The surface at issue is a patch on a secreted protein from Gammaproteobacteria. It is built mostly from helices, with loop residues at its edge, and it mixes aromatic and greasy side chains with arginines and small polar groups. The binder laid against it is a 65-residue minibinder made of helices. The structures and the binding outcomes below are all computed, not measured: plausible, but only predictions.

Target sequence: MRYLMGCLMLSVSSVSMATEAQMKQWEKMDRCSNAAYITVNVLESSADGMQQEIALQGSIKGLKTNTKLGAATPTENELRGSYNFLLRVSAGMPRPYAKREHDWLVAQAASACSLWVPD

Starting binder sequence: SKSREELLEEIEELLNELGELDPSRRETAQIAVEMALEHGADKKNLKKIIAHLESEIEEAEEANA

Predicted starting complex, target first:
Amino acid sequence: MRYLMGCLMLSVSSVSMATEAQMKQWEKMDRCSNAAYITVNVLESSADGMQQEIALQGSIKGLKTNTKLGAATPTENELRGSYNFLLRVSAGMPRPYAKREHDWLVAQAASACSLWVPD
Amino acid sequence: SKSREELLEEIEELLNELGELDPSRRETAQIAVEMALEHGADKKNLKKIIAHLESEIEEAEEANA
């Protein structure tokens, strides 16, 4: 389910062709959805900023060798940007997040990442 | 055509409009705009932000209808 937004952007229509810019935007959104999910989980795992930073670094390192996400593998910038955004937005929210708050944070971070975080 | 200052004024107007419809969405959008500016958002980025805010406003209007 968490990957459906990016995959659905590639659904074939009767026109059958997406522009190169549209394809790049779809790939960006897919990467950003993954970055948002990863970084919400990092923030949820501990309220300690040092432990959050260690977990984020572990995710960045693990993604360099992980083939599961393929072309939807977030860049380090996308992870870092989503994390920094979420630090500001989630301040004061108790952990673990309720499902509504978790899903809201993922959506907000994915949107911010896709709009202005560089690859 | 529009200048950077004109785009920023438009963003402020859209944030105010969003805030009347959904204050929590405005608060989050404000953070996204501030962070975009901190990262050197150019006019292309600002135009994308405007389109996003217009979409957020449409959704908020439909939710309130």
């Amino acid at each position: 389910m968490r990957y459906l937004m990016g995959c659905l952007m590639l659904s074939v229509s009767s026109v059958s062709m997406a522009t190169e810019a549209q394809m790049k935007q779809w790939e960006k959104m897919d990467r950003c959805s993954n970055a948002a999910y990863i970084t919400v989980n990092v923030l949820e795992s501990s309220a300690d900023g040092m432990q959050q930073e260690i977990a984020l670094q572990g995710s960045i390192k693990g993604l360099k060798t992980n083939t599961k996400l393929g072309a939807a593998t977030p860049t380090e910038n996308e992870l870092r940007g989503s994390y920094n955004f979420l630090l500001r937005v989630s301040a004061g929210m108790p952990r673990p997040y309720a499902k509504r708050e978790h899903d809201w944070l993922v959506a907000q971070a994915a949107s911010a990442c896709s709009l202005w975080v560089p690859d | 055509s529009k200048s950077r200052e004109e785009l920023l004024e438009e963003i402020e107007e859209l944030l105010n409009e969003l805030g009347e419809l959904d204050p929590s969405r405005r608060e989050t959008a404000q953070i996204a705009v501030e962070m975009a500016l901190e990262h050197g958002a150019d006019k292309k980025n600002l135009k994308k932000i405007i389109a996003h805010l217009e979409s957020e406003i449409e959704e908020a209007e439909e939710a309130n209808a």

On the target, the helices supply N77, R80, G81, N84, F85, R88, V89, W104, Q108, S111, A112, S114 and L115, and the loops supply M1, R2, W116, V117 and P118. The starting binder has no confidently predicted placement on this surface. It serves as the first parent sequence, and each variant is compared with the parent sequence of the moment.

Q: The binder's I31 lies in its second helix. State whether I31D is favourable or unfavourable for binding.

A: Predicted unfavourable. The parent sequence stays as it is. Neither version has a confident predicted pose, so no contacts explain the result. One possible reason is that aspartate puts a negative charge where isoleucine offers a greasy surface.

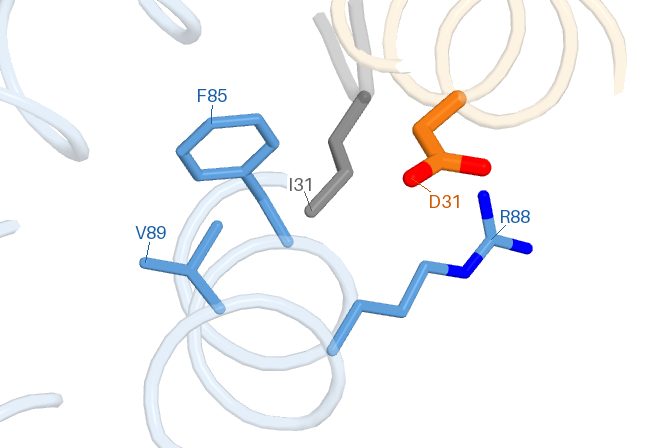
The I31D edit, with the old side chain in gray, the new one in orange and the target's F85, R88 and V89 in blue. The close-ups each come from a single predicted structure, whose polar contacts are dashed; the text follows the consensus of the predictions, so the two can differ.

Q: A variant combines I31L and E38L in the binder's second helix with K48E in its third. Tell me whether it leaves the binder binding the target better or worse than the parent sequence.

A: Worse, by prediction, so none of the three edits is kept. Again there is no confident pose before or after, and the contacts cannot say why. K48E reverses a charge and E38L removes one, but the edits come together and none can be singled out.

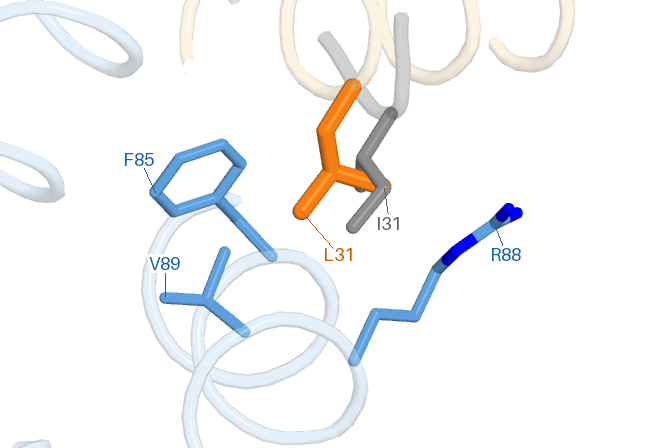
The I31L edit, shown with the target's F85, R88 and V89.

Q: H52 sits in the binder's third helix. Relative to the parent sequence, would H52Y be expected to raise or lower binding to the target?

A: Raise it, most likely, and by a large amount. H52Y is carried forward into a new parent sequence. H52 has no confident contacts to compare, whereas Y52 is modelled packing against the target's S111, A112 and L115. Tyrosine's larger aromatic side chain probably gives this patch more to rest on than histidine does.

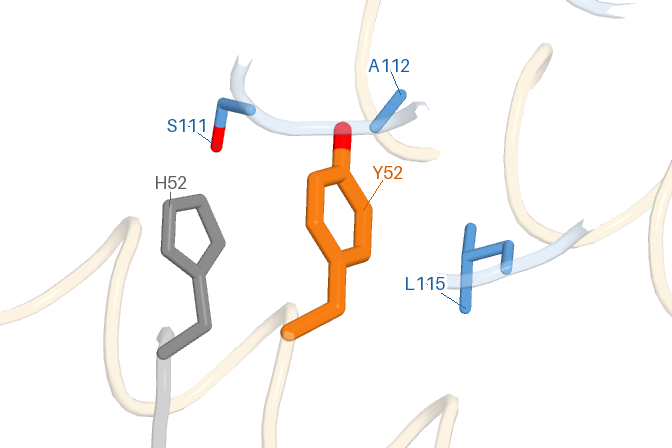
The H52Y edit, shown with the target's S111, A112 and L115.

Q: The next variant carries M35E in the second helix, and K48L and E56S in the third. State whether this set is favourable or unfavourable for binding.

A: Strongly unfavourable, by prediction; the parent sequence stands. There, the binder's M35 packs on the target's N84, F85, R88 and W116, K48 hydrogen-bonds to the backbone of S114 and V117, and E56 hydrogen-bonds to S111. The variant has no confident pose. Leucine cannot replace lysine's hydrogen bonds, which may be part of the loss, but the three edits are not separated.

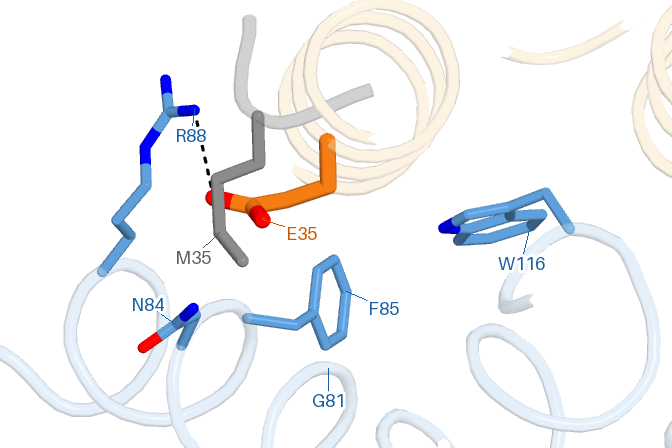
The M35E edit, shown with the target's G81, N84, F85, R88 and W116.

Q: M35L is now combined with K44E and K48I, both in the third helix. Tell me whether this variant binds the target better or worse than the parent sequence.

A: Much worse, by prediction, and nothing is carried forward. In the parent sequence, the binder's K44 rests against the target's D119, while M35 and K48 make the contacts just described. No confident pose remains to show what replaces them. K44E sets a negative charge near the negative D119, a likely handicap, though M35L and K48I could matter as much.

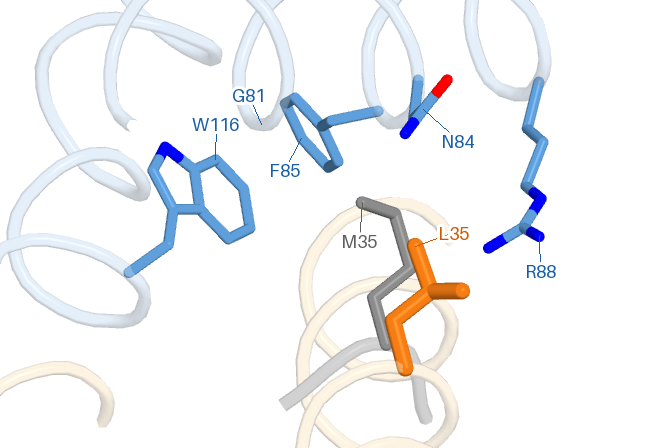
The M35L edit, laid onto the earlier design's pose, with the target's G81, N84, F85, R88 and W116.

Q: Consider R25G and A36V in the second helix, together with Y52L in the third. Relative to the parent sequence, would they be expected to raise or lower binding to the target?

A: Lower it, most likely, and severely. The parent sequence is unchanged. Its R25 only grazes the target's Q108, its A36 packs on L115, and its Y52 covers S111, A112 and L115. The variant has no confident pose. Leucine is greasy but lacks tyrosine's aromatic ring and hydroxyl, which may count here; the set does not isolate it.

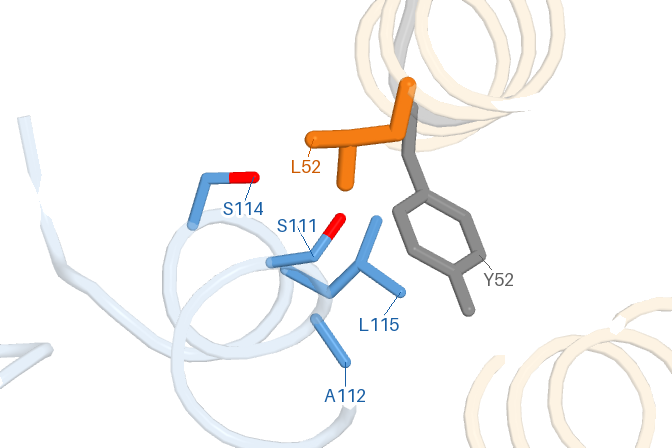
The Y52L edit, laid onto the earlier design's pose, with the target's S111, A112, S114 and L115.

Q: State whether S24I and L37V, in the second helix, with E56Q, in the third, are favourable or unfavourable for binding.

A: Neither; the set looks neutral by prediction, and the parent sequence is retained. S24 has no steady contact, while I24 packs on the target's W104. Position 37 touches nothing steadily in either form. E56 loses its hydrogen bond to S111, and Q56 makes only slight contact with Q108 and S111. The gain at W104 may offset the loss at S111.

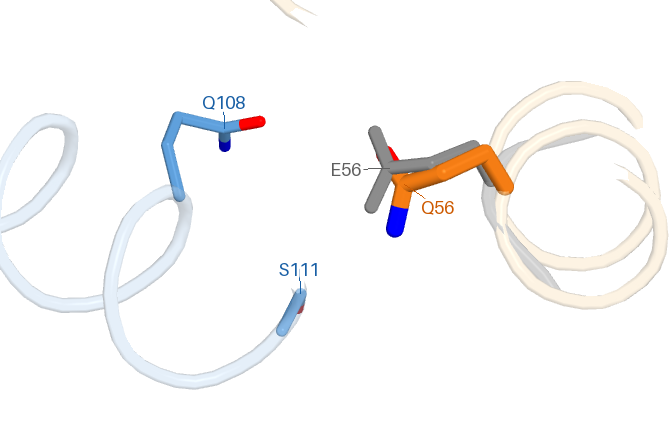
The E56Q edit, shown with the target's Q108 and S111.

Q: A36 faces the target from the second helix. Tell me whether A36T alone leaves the binder binding better or worse than the parent sequence.

A: Neither; predicted binding is about equal, and A36 is kept. Alanine packs on the target's L115, and threonine touches it only lightly. Elsewhere, the binder's K48 gains packing on L115 while I49 loses it. Threonine is only modestly larger than alanine, which may be why the site absorbs the change.

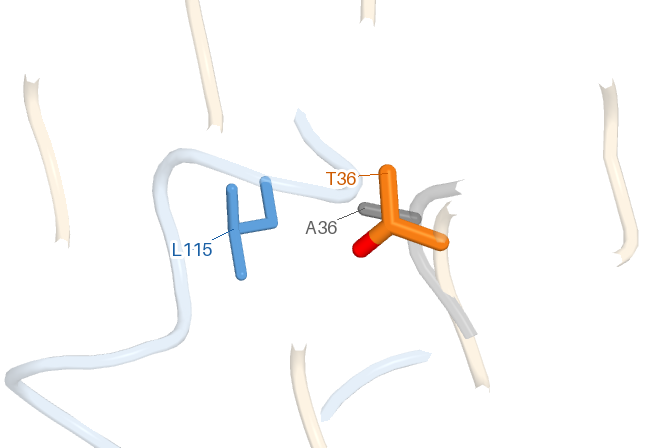
The A36T edit, shown with the target's L115.

Q: Three second-helix edits arrive together: S24E, R25T and H39R. Relative to the parent sequence, would they be expected to raise or lower binding to the target?

A: Raise it, most likely. All three are carried forward. E24 now packs on the target's W104, where S24 had no steady contact, and R39 packs on W116, where H39 had none. T25 grazes Q108 much as R25 did. The longer side chains at 24 and 39 probably reach the two tryptophans more easily, but the gain belongs to the set.

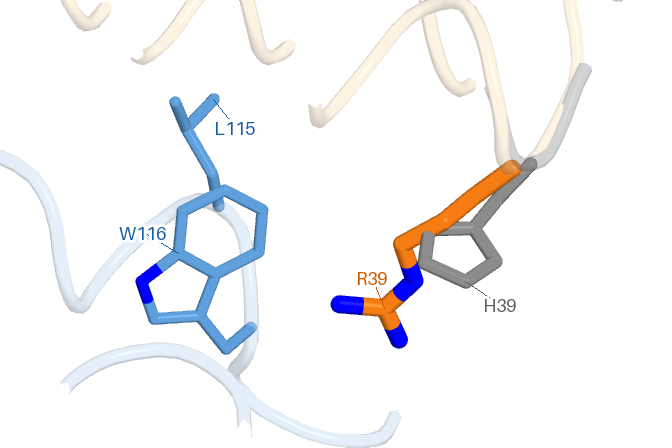
The H39R edit, shown with the target's L115 and W116.

Q: K48 is tested alone, in the third helix. State whether K48Y is favourable or unfavourable for binding.

A: Strongly unfavourable, by prediction; lysine stays. In the parent sequence, K48 hydrogen-bonds to the backbone of the target's V117 and forms a salt bridge with D119. With tyrosine there is no confident pose. Tyrosine carries no positive charge to pair with D119, a likely cause of the loss.

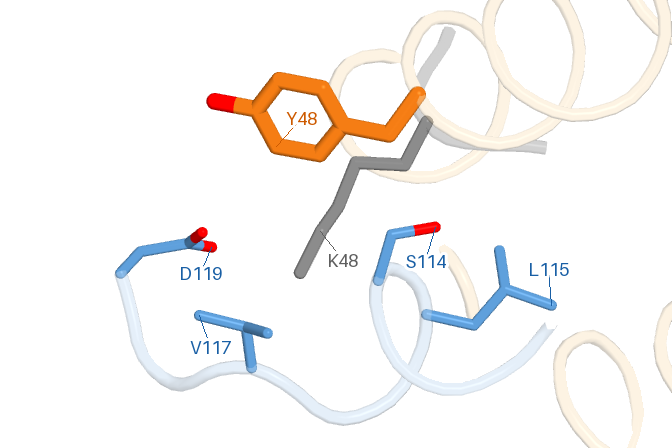
The K48Y edit, laid onto the earlier design's pose, with the target's S114, L115, V117 and D119.

Q: M35A in the second helix joins I49M and Y52W in the third. Tell me whether this variant binds the target better or worse than the parent sequence.

A: Much worse, by prediction, so all three edits are dropped. The parent's M35 packs on the target's N84, F85, R88 and W116, I49 lightly touches L115, and Y52 packs on S111, A112 and L115. The variant has no confident pose. Alanine is probably too small to fill methionine's place, but the other two edits may share the blame.

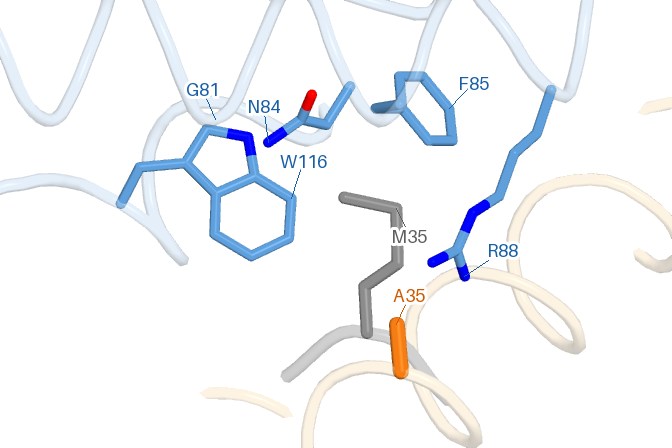
The M35A edit, laid onto the earlier design's pose, with the target's G81, N84, F85, R88 and W116.

Q: Y52F changes a single residue, removing only a hydroxyl group. Relative to the parent sequence, would it be expected to raise or lower binding to the target?

A: Lower it, most likely, and by a large amount. Tyrosine is kept. Y52 packs on the target's S111, A112 and L115, whereas F52 has no confident pose. Since the aromatic ring is retained, the hydroxyl seems to matter, yet the modelled contacts show no hydrogen bond from it and leave its role unexplained.

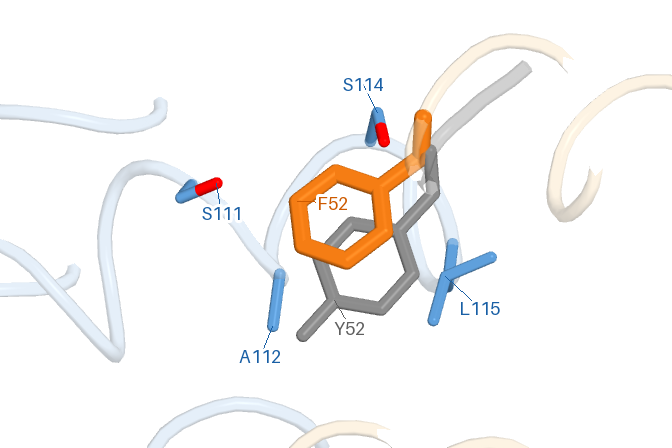
The Y52F edit, laid onto the earlier design's pose, with the target's S111, A112, S114 and L115.

Q: Position 48 is tested alone again, with a bulkier aromatic. State whether K48W is favourable or unfavourable for binding.

A: Strongly unfavourable, by prediction, and K48 remains. The lysine's hydrogen bond to the backbone of the target's V117 and its salt bridge with D119 have no confident successor. Like tyrosine, tryptophan lacks the positive charge that D119 appears to favour.

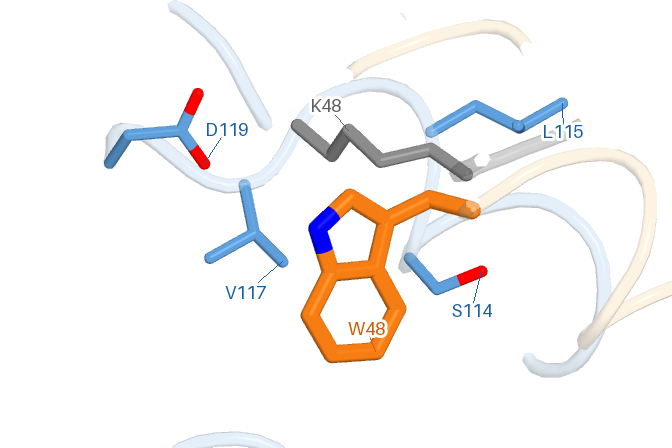
The K48W edit, laid onto the earlier design's pose, with the target's S114, L115, V117 and D119.

Q: R26K, M35V and R39Q all fall in the second helix. Tell me whether together they leave the binder binding the target better or worse than the parent sequence.

A: Better, by prediction, and all three are carried forward. V35 packs on the target's G81, N84, F85 and W116, giving up M35's contact with R88. R39 packs on W116 alone; Q39 packs on W116 and V117 and hydrogen-bonds to the backbone of N77 and V117. Position 26 has no steady contact either way. Elsewhere, the binder's N45 gains a hydrogen bond to the backbone of L115, while E24 loses W104, T28 its hydrogen bond to Q108, and K44 its packing on D119. Glutamine's polar amide, able to hydrogen-bond while uncharged, may help, but the edits are not separated.

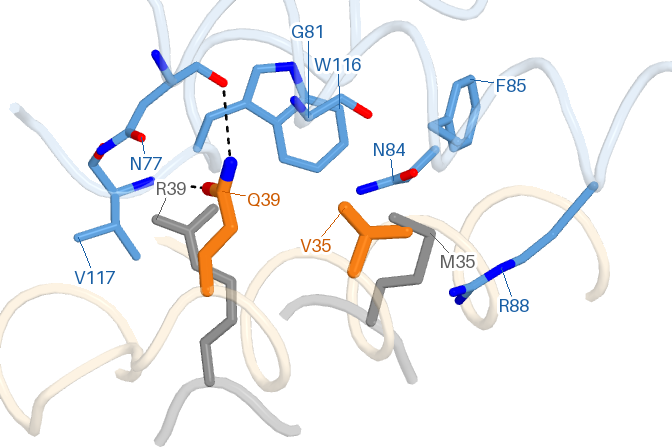
The M35V and R39Q edits, shown with the target's N77, G81, N84, F85, R88, W116 and V117.

Q: The second helix now takes A32G, A36K and Q39H. Relative to the parent sequence, would these be expected to raise or lower binding to the target?

A: Lower it, most likely, and severely; the parent sequence stands. Its A32 packs on the target's F85 and W116, its A36 on L115, and its Q39 makes the contacts just gained. The variant has no confident pose. A36K places a long, charged side chain against greasy L115, a plausible problem, though any of the three could contribute.

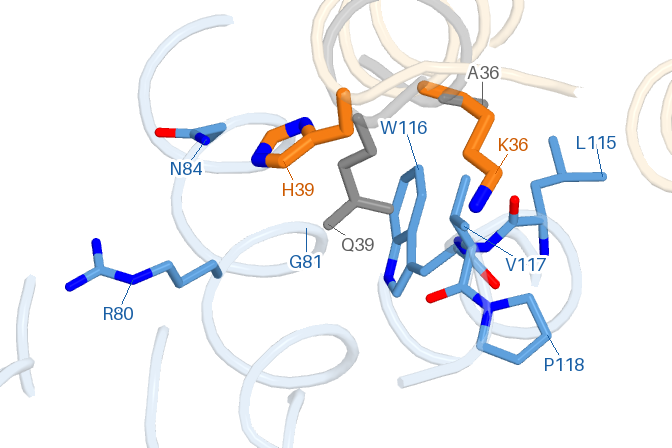
The Q39H and A36K edits, laid onto the earlier design's pose, with the target's R80, G81, N84, L115, W116, V117 and P118.

Q: State whether A36L in the second helix, A41P in the loop after it and I49L in the third helix are favourable or unfavourable for binding.

A: Strongly unfavourable, by prediction, and none is kept. In the parent sequence, A36 and I49 both pack on the target's L115, and A41 lightly touches V117. No confident pose survives the edits. Leucine may be too bulky at position 36, but the proline and I49L are equally open to suspicion.

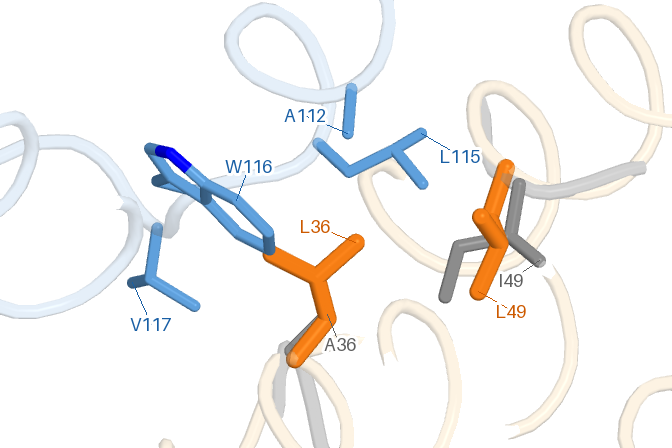
The A36L and I49L edits, laid onto the earlier design's pose, with the target's A112, L115, W116 and V117.

Q: Tell me whether I31V, made alone, leaves the binder binding the target better or worse than the parent sequence.

A: Neither; predicted binding is about equal, and I31 is kept. Both side chains pack on the target's F85, R88 and V89. Valine is slightly smaller but just as greasy, which probably explains the tie.

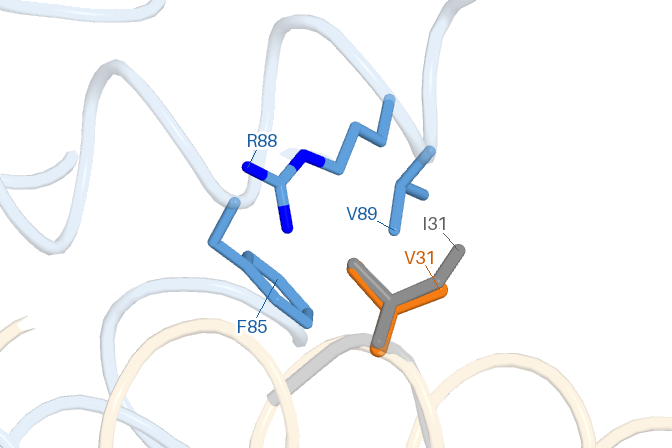
The I31V edit, shown with the target's F85, R88 and V89.

Q: A36P and E38D in the second helix come with E56D in the third. Relative to the parent sequence, would they be expected to raise or lower binding to the target?

A: Lower it, most likely, and by a large amount; the parent sequence is unchanged. P36 packs on the target's W116 instead of L115. E38 has a salt bridge with R88 that D38 lacks, although the binder's E34 picks one up. E56 lightly touches R2 and S111; D56 has no steady contact. Q39 also loses its packing on W116 and its hydrogen bond to the backbone of N77, and N45 loses its hydrogen bond to the backbone of L115. Proline tends to disrupt helices, which may underlie the wider losses, but the set does not prove it.

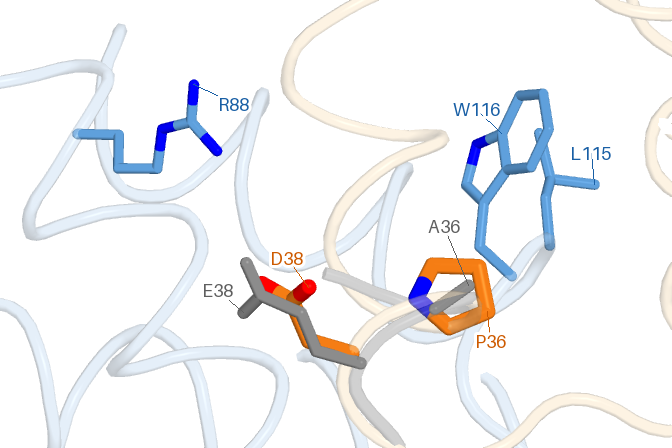
The A36P and E38D edits, shown with the target's R88, L115 and W116.

The parent sequence now standing is the overall best. It differs from the starting binder by S24E, R25T, R26K, M35V, H39Q and H52Y, and is predicted to bind far better, with a confident modelled interface.

Final binder sequence: SKSREELLEEIEELLNELGELDPETKETAQIAVEVALEQGADKKNLKKIIAYLESEIEEAEEANA

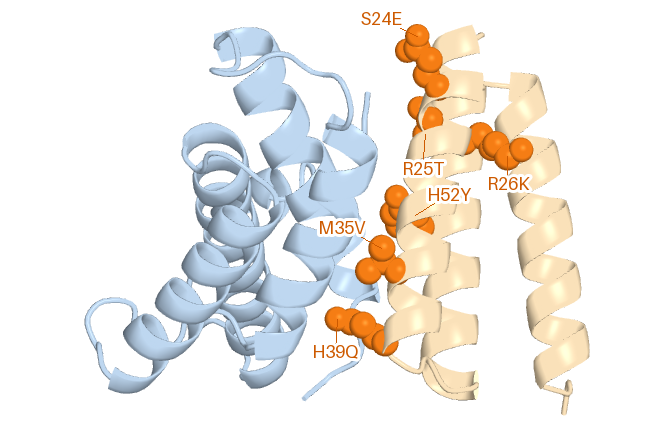
The whole final complex, with the target in pale blue, the binder in pale orange and the side chains that differ from the start as orange spheres.

What does this target want from a binder? The predictions favor tyrosine at position 52, against the target's L115: phenylalanine alone is far worse, and leucine and tryptophan fail within sets. They favor lysine at 48, where tyrosine and tryptophan each fail alone; a positive charge near D119 and the backbone of V117 seems valuable. Position 31 wants a greasy, branched side chain for F85, R88 and V89, with isoleucine and valine about equal and aspartate worse. Position 35 also looks greasy: valine belongs to an improved set, while glutamate, leucine and alanine appear only in failing ones, so leucine is not firmly excluded. Position 36 seems to want something small beside L115; alanine and threonine are about equal, and valine, leucine, lysine and proline all sit in failing sets. Glutamine at 39 and glutamate at 38 are supported by their modelled contacts with W116, V117 and the backbone of N77, and with R88, though neither is isolated. The predictions advise against giving up the lysine at 48 or trimming the tyrosine at 52, and, more tentatively, against bulk, charge or proline at 36.